# Minibinder mutations against a Bradyrhizobium GntR family regulator

The target is a DNA-binding GntR family transcriptional regulator from Bradyrhizobium.

Target sequence: MSGSATQTVYEQLRVSLLAGRYLPEAKLKISELGSAFSVSTGAVREALARLTAEGLVTAMPQRGFRVAPVSVADLRDLAEMRIEIETKCLRRAIASGDLAWEAAVVAAHHRLAVTPIAAADGGFSPAWIVAHGEFHAALAQACDSAWMLRVRDLLFAHNERYLDLARKTDRGNRDAAREHRELMEAALARDTDRAVAAIAAHIGKTRDTIESALRRAEMDELG

Starting binder sequence: SDEEAAEKLLDAIEGADAEEFFKLLEEFLKNIEDKEKAKDLAAVILYYWYKRNPDREKLEELIKKLKKKVKKNKKDAVAQILLDYLEYFKKN

Backbone model:
């Protein structure tokens, strides 16, 4: 479906935010964005309001729109809840999933596996961010609780902001491709306990990698 | 239905040799109207076939045959889909 100018700005900003192209707490100037996207400031404001509703942007009276902050405390809280929700969603998806679900998982994994992970600026490529989110969404999609899926989607979007930090700090040491392949294999084998353990471990490793990056950034600013 | 046909192919994995299985899969893909659905179903059917088949020498022979098919006709979408997924599973 083709979108309005607001929808186009929203989608492009969201991808940029998830890819770490804006620093946490950076001011998002409506006039500059309007010029950059060749759209009205009204369309930009509406797109930013939608991103604010998702928590990816903060809006403060008379202070404007800013990229949502990051912190070690928020990361730990987020990861703890992600483990709870993702494991519950995956358990239900494995119990409910049919051949169509299995097909979607394999197709999404294939797209992720063939998509280059690195962008020129050292962060995650936009295409990889999309493929990565689609893979995790495909794993969970047979979950029979719409509310669990809504909460999962919200938590995952917030996690994508943090993922860019892990990429900048620890390129090449973690084999995320193996983690994703092992997740798919456990899910398709209907080995629920193995799949749940794999996704909890995957989230835990992501948290630990990002936390290391945040702590290094804090040390650099003090020094 | 397309899903029922796909499940019959999955049941045949244990009994069919590789040549027979690929003929059945090609016929399935030619008869399905939705090409994106065909790609998705082919991927999962090939995944389970690949996981159940230890004969990698036969796999290499089939890949060579598919490469020849694609070389003769670059618009053979079915052959290209099968080749792409077999190469992907072999690599992973």
């Amino acid at each position: 479906m083709s979108g309005s100018a607001t929808q186009t700005v929203y989608e492009q900003l969201r991808v940029s935010l998830l890819a770490g192209r804006y620093l946490p707490e950076a001011k998002l100037k409506i006039s500059e964005l309007g010029s950059a996207f060749s759209v009205s400031t009204g369309a930009v404001r509406e797109a930013l309001a939608r991103l604010t509703a998702e928590g990816l942007v903060t809006a403060m009276p008379q202070r404007g729109f800013r990229v949502a902050p990051v912190s070690v405390a928020d990361l730990r809280d987020l990861a703890e809840m992600r483990i709870e929700i993702e494991t519950k969603c995956l358990r239900r998806a494995i119990a409910s999933g049919d051949l169509a679900w299995e097909a979607a998982v394999v197709a999404a994994h294939h797209r992720l596996a063939v998509t280059p992970i690195a962008a020129a600026d050292g962060g995650f490529s936009p295409a990889w961010i999309v493929a990565h989110g689609e893979f995790h969404a495909a794993l969970a999609q047979a979950c029979d609780s719409a509310w669990m899926l809504r909460v999962r989607d919200l938590l995952f979007a917030h996690n994508e902001r943090y993922l860019d930090l892990a990429r900048k700090t620890d390129r090449g040491n973690r084999d995320a491709a193996r983690e994703h392949r092992e997740l798919m294999e456990a899910a398709l084998a209907r080995d629920t306990d193995r799949a749940v353990a794999a996704i909890a471990a995957h989230i835990g490793k992501t948290r630990d990698t990002i936390e290391s990056a945040l702590r290094r950034a804090e040390m650099d600013e003090l020094g | 239905s397309d899903e029922e046909a796909a499940e019959k192919l999955l049941d045949a994995i244990e009994g069919a040799d590789a040549e027979e299985f690929f003929k059945l899969l090609e016929e399935f893909l030619k008869n399905i109207e939705d090409k994106e659905k065909a790609k998705d179903l082919a991927a999962v059917i090939l995944y389970y076939w690949y996981k159940r088949n230890p004969d990698r020498e036969k796999l290499e022979e089939l890949i060579k045959k598919l490469k020849k098919k694609v070389k003769k006709n670059k618009k053979d979408a079915v052959a290209q889909i099968l080749l792409d997924y077999l190469e992907y599973f072999k690599k992973n």

Every structure and effect on binding here comes from a prediction model, so each is a plausible estimate rather than a measurement.

## V44L/Y88S

How does V44L/Y88S compare with the starting binder, the initial reference?

Prediction: It comes out about level, so the reference stays. In binder helix 3, L44 keeps valine's contacts with target L99, E102 and A103, but both it and neighboring A43 lose target V106. In helix 5, Y88 hydrogen-bonds to target H109 and lies against H110 and A113, whereas the small serine only grazes H110. The contacts do not explain why these losses cost so little.

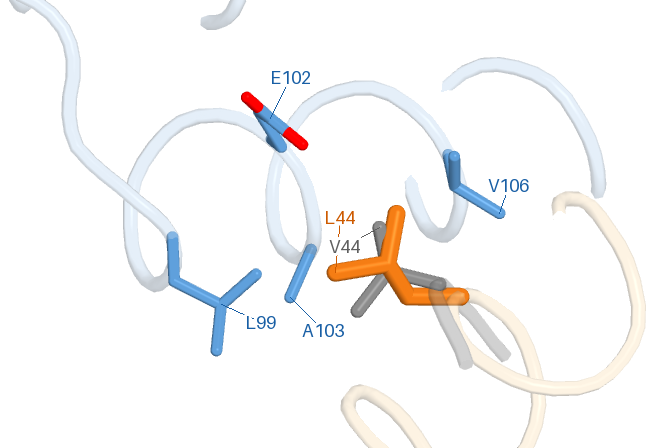
V44L beside target L99, E102, A103 and V106, with the old side chain gray, the new one orange and target residues blue. Only one of the repeated predictions is pictured each time, with dashes for its possible hydrogen bonds; a bond that most other predictions lack is treated as absent in the text.

## D40V/Y47R

What happens with D40V/Y47R, both in binder helix 3?

Prediction: The candidate comes out far behind, with no reliable placement on the target. In the reference, D40 brushes target A103 and A107, while Y47 rests on target V106 and L188. Charged arginine probably suits that nonpolar patch less than an aromatic ring does, though D40V may contribute.

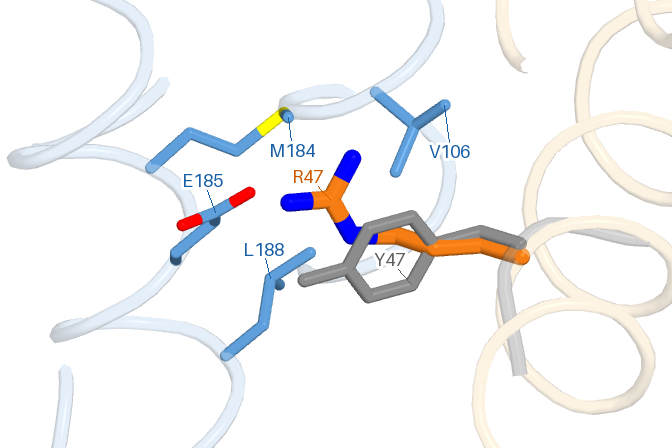
Y47R overlaid on the reference pose, near target V106, M184, E185 and L188.

## Y47R/Y48F

How does the binder fare with Y47R/Y48F?

Prediction: It falls far behind and has no dependable docked position. Besides removing the ring at 47, this pair deletes the hydroxyl of binder Y48, which lies against target E102 and hydrogen-bonds to it. Phenylalanine cannot make that side-chain bond, but its cost cannot be separated from that of Y47R.

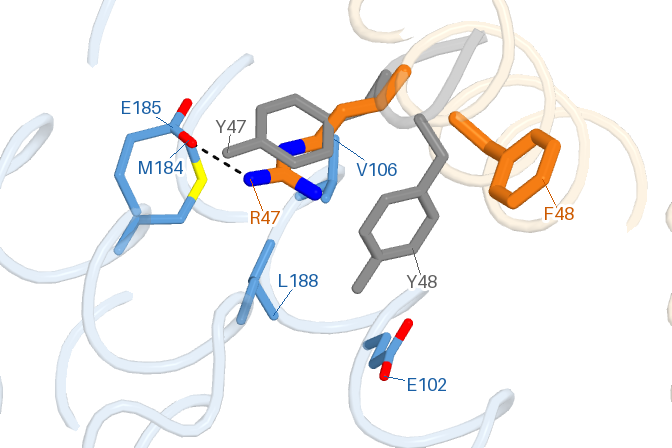
Y47R and Y48F with target E102, V106, M184, E185 and L188.

## Y85S/Y88Q

What does Y85S/Y88Q do in binder helix 5?

Prediction: This pair comes out behind. Y85 lies against target H110, which serine hardly reaches. Q88 contacts target H110 and V114, giving up tyrosine's hydrogen bond to H109 and its contact with A113. The salt bridge from binder K51 to target E185 also disappears. Losing both rings plausibly leaves the histidines too thinly covered.

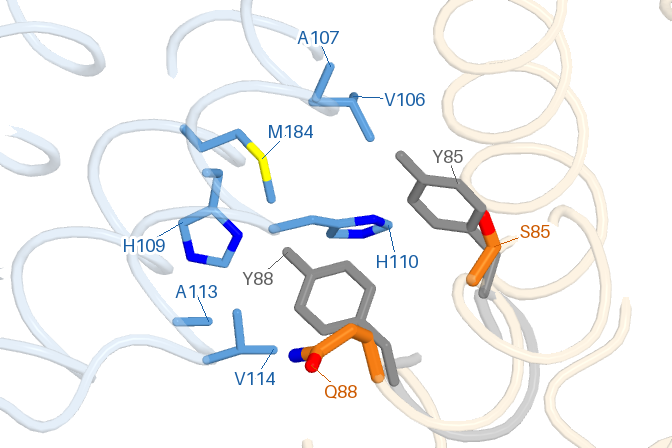
Y85S and Y88Q near target residues including H109, H110, A113 and V114.

## Y48D/K51H

Where does Y48D/K51H stand against the reference?

Prediction: Far behind, and the model cannot place it with confidence. Aspartate puts a negative charge where binder Y48 hydrogen-bonds to target E102. Histidine, shorter than lysine and mostly neutral, is unlikely to keep the salt bridge to target E185. Either mutation could make this acidic area less welcoming.

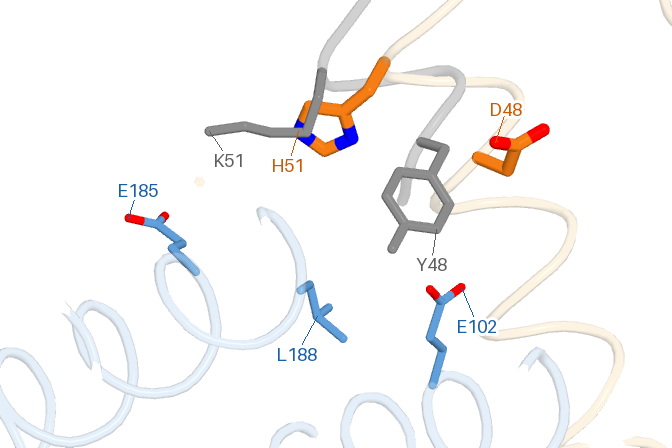
Y48D and K51H with target E102, E185 and L188.

## E3L/Y85L

What follows from E3L/Y85L?

Prediction: The candidate comes out ahead and becomes the reference. In binder helix 1, E3 only skims target L99, whereas L3 settles against L99 and A100. L85 keeps tyrosine's contact with target H110. The added nonpolar packing at position 3 is the likelier source of the gain, although the mutations are tested together.

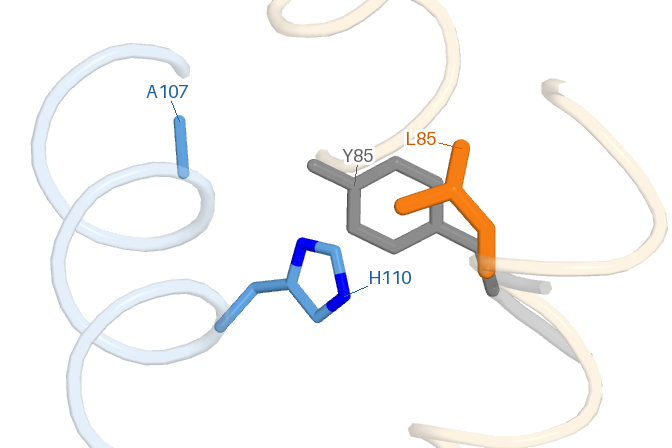
Y85L beside target A107 and H110.

## A6L/Y88K

How does A6L/Y88K fare on the E3L/Y85L reference?

Prediction: It comes out far behind, and the binder docks differently. A6 in helix 1 just reaches target L99, while L6 sits on target A103 and V106 in the altered pose. K88 holds no lasting contact, forfeiting tyrosine's hold on target H109, H110 and A113. The added bulk, the lysine or both may drive the shift.

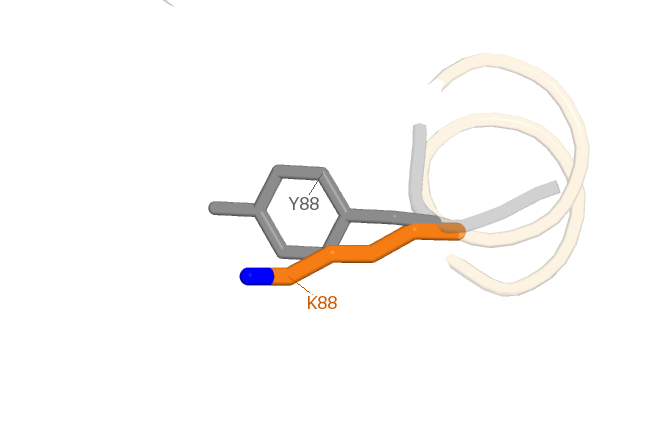
Y88K with the earlier binder overlaid on the new pose, where no target residue is near enough to draw.

## D40V/Y88Q

What is the effect of D40V/Y88Q?

Prediction: The pair lands far behind, without a trustworthy pose. In this reference, binder D40 rests against target A103 and A107, and Y88 hydrogen-bonds to target H109. Valine might seem a match for alanines, but its branched side chain is less favorable in a helix. Each mutation has already appeared in a trailing candidate, so neither can be singled out.

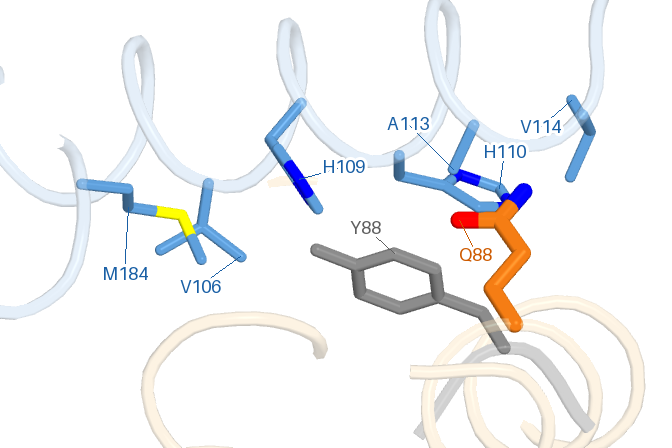
Y88Q overlaid on the reference pose, near target residues including H109, H110 and A113.

## A43W/Y47R

How does A43W/Y47R compare?

Prediction: It comes out far behind, with no convincing placement. Binder A43 sits against target V106, where tryptophan may be too large. Y47 spans target V106, E185 and L188. Arginine could in principle pair with E185, yet Y47R has now lost the pose with three different partners, suggesting that the ring matters more.

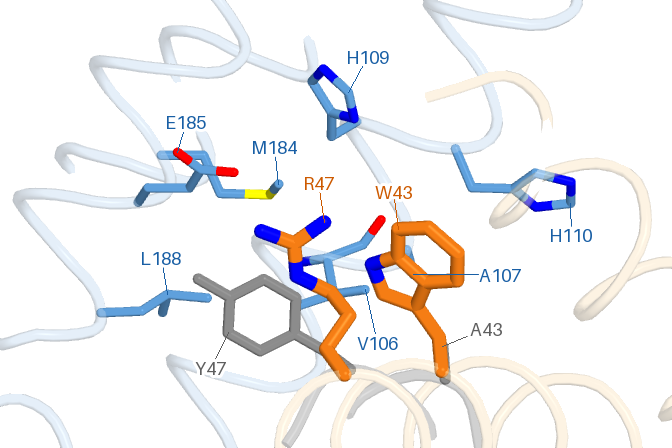
A43W and Y47R overlaid on the reference pose, near target residues including V106, E185 and L188.

## L85Y/N92Q

What happens with L85Y/N92Q?

Prediction: This candidate comes out ahead and is the new reference, carrying E3L and N92Q with the original Y85 restored. Like leucine, Y85 lies against target H110. At the binder's C-terminal end, N92 only brushes target H109, A113 and R181, while the longer glutamine rests on R181. Binder A43 gains target A107 as D40 loses it, and F89 regains target V106. Glutamine's reach, the restored ring or both may help.

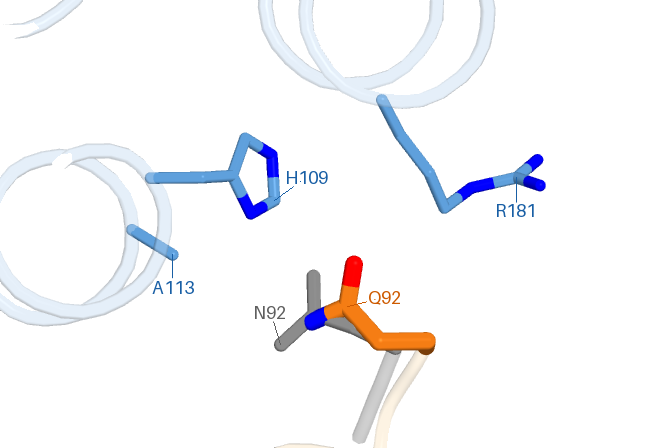
N92Q with target H109, A113 and R181.

## V44L/K51M

Where does V44L/K51M stand against the E3L/N92Q reference?

Prediction: It comes out behind. L44 touches target L99, E102 and A103, as valine does, and neither lysine nor methionine at 51 keeps a stable contact. However, binder A43 loses target V106 and A107, and D40 slides from target A103 to A107. Leucine may nudge helix 3, though losing the lysine's charge could also matter.

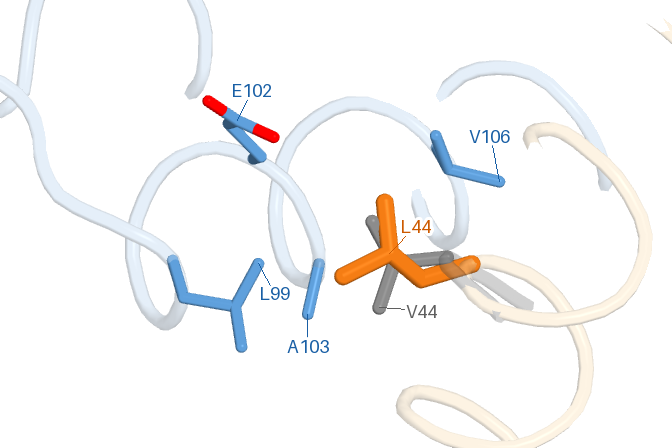
V44L with target L99, E102, A103 and V106.

## E7D/A43R

What does E7D/A43R do?

Prediction: It puts the binder far behind. R43 retains alanine's contacts with target V106 and A107 and adds a hydrogen bond to H110, while binder Y85 gains V106. But D7 loses glutamate's faint touch on target L99, binder L10 leaves L99, F89 leaves V106, and Y88 no longer hydrogen-bonds to target H109. The new bond apparently cannot offset the wider disturbance.

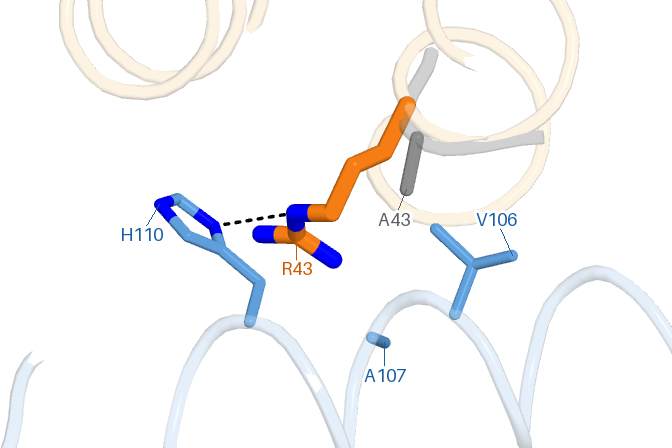
A43R beside target V106, A107 and H110.

## A6E/F89P

How does the binder fare with A6E/F89P?

Prediction: The candidate comes out far behind and cannot be docked reliably. Glutamate brings a charge to where binder A6 grazes the nonpolar target L99. Proline removes the F89 ring from target V106 and, lacking a backbone NH, may distort the end of helix 5. Either could be responsible.

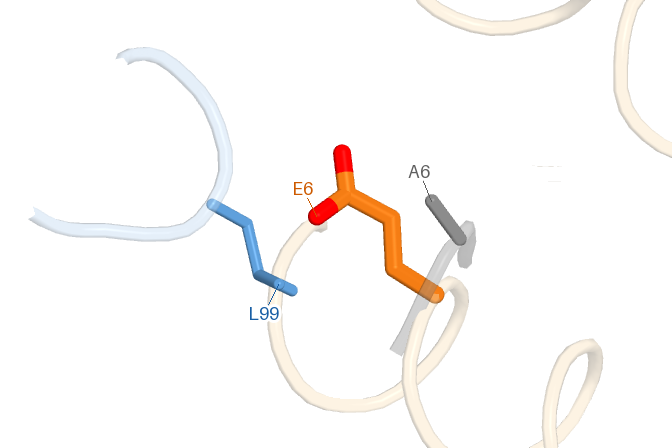
A6E near target L99.

## A43M/F89Y

What is the result of A43M/F89Y?

Prediction: It finishes roughly even, leaving the reference unchanged. Flexible M43 keeps target V106 and A107 and extends to H110, while Y89 loses phenylalanine's contact with V106. Binder D40 gains A107, V44 gains V106, and K51 recovers its salt bridge to target E185. Against that, Y88 loses its hydrogen bond to target H109, and Q92 leaves target R181. Gains and losses seem to cancel.

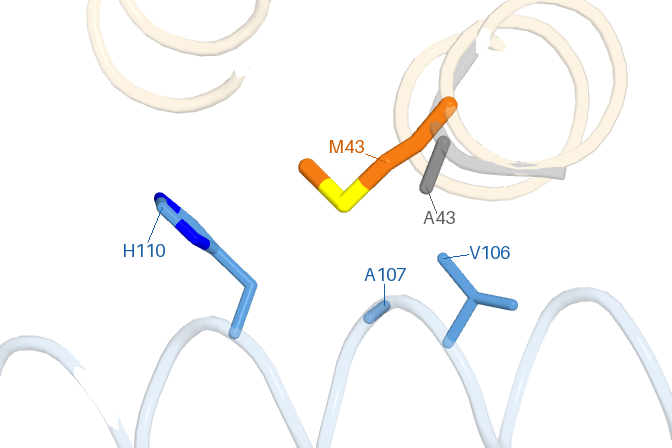
A43M with target V106, A107 and H110.

## D40A/V44L

How does D40A/V44L compare with the reference?

Prediction: Far behind. Binder A40 still touches target A103, L44 still touches target L99, E102 and A103, and only the contact between binder A43 and target A107 is lost. So small a change does not explain the drop. V44L is milder with other partners, which hints that D40 matters in some way its contacts do not show.

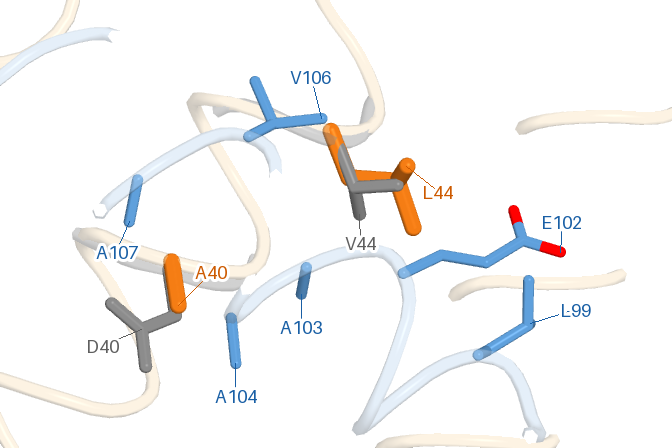
D40A and V44L near target residues including L99, E102, A103 and A107.

## L10F/Y47E

What follows from L10F/Y47E?

Prediction: The pair comes out far behind, with no credible pose. Binder L10 rests on target L99, where a rigid ring may fit less well. Y47 covers target V106, M184 and L188, so glutamate brings a charge to a nonpolar patch, next to the acidic E185. This fits the Y47R results, though L10F may share the cost.

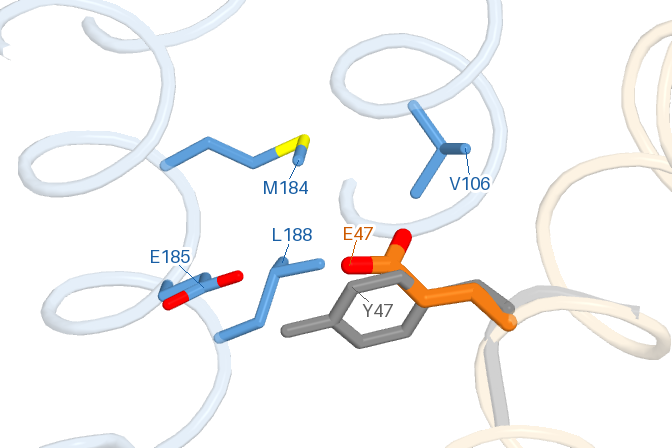
Y47E overlaid on the reference pose, near target V106, M184, E185 and L188.

## What the target wants from a binder

The best design overall carries E3L/N92Q. It comes out far ahead of the starting binder in the prediction, with a confidently modelled interface.

Final binder sequence: SDLEAAEKLLDAIEGADAEEFFKLLEEFLKNIEDKEKAKDLAAVILYYWYKRNPDREKLEELIKKLKKKVKKNKKDAVAQILLDYLEYFKKQ

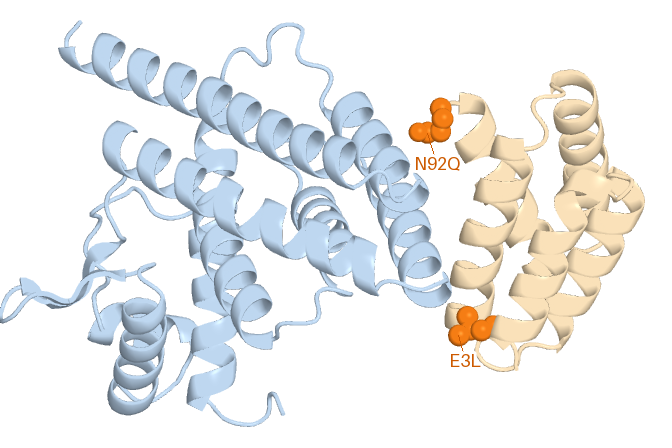
The final complex, with the target pale blue, the binder pale orange and the side chains that differ from the start as orange spheres.

The predictions favor nonpolar cover along the target's helical surface from L99 to A107. Binder L3 and L10 meet L99, V44 covers L99, E102 and A103, and A43 and F89 meet V106. Compact side chains appear sufficient at 43 and 44, where candidates with methionine or leucine, respectively, at best draw level.

Tyrosines carry much of the remaining interface. Binder Y47 covers target V106, M184 and L188, Y48 hydrogen-bonds to target E102, Y85 lies on target H110, and Y88 hydrogen-bonds to target H109, although one candidate with serine at 88 holds level. At the edges, the predictions favor keeping binder D40 by target A103 and Q92 against target R181. The K51 salt bridge is absent from the best design and seems dispensable.

The clearest thing to avoid is a charge at binder position 47. The predictions also disfavor candidates that replace D40, Y48 or A6, put tryptophan or arginine at 43, or introduce lysine or glutamine at 88 or proline at 89. Because all mutations come in pairs, these preferences for single positions remain inferences.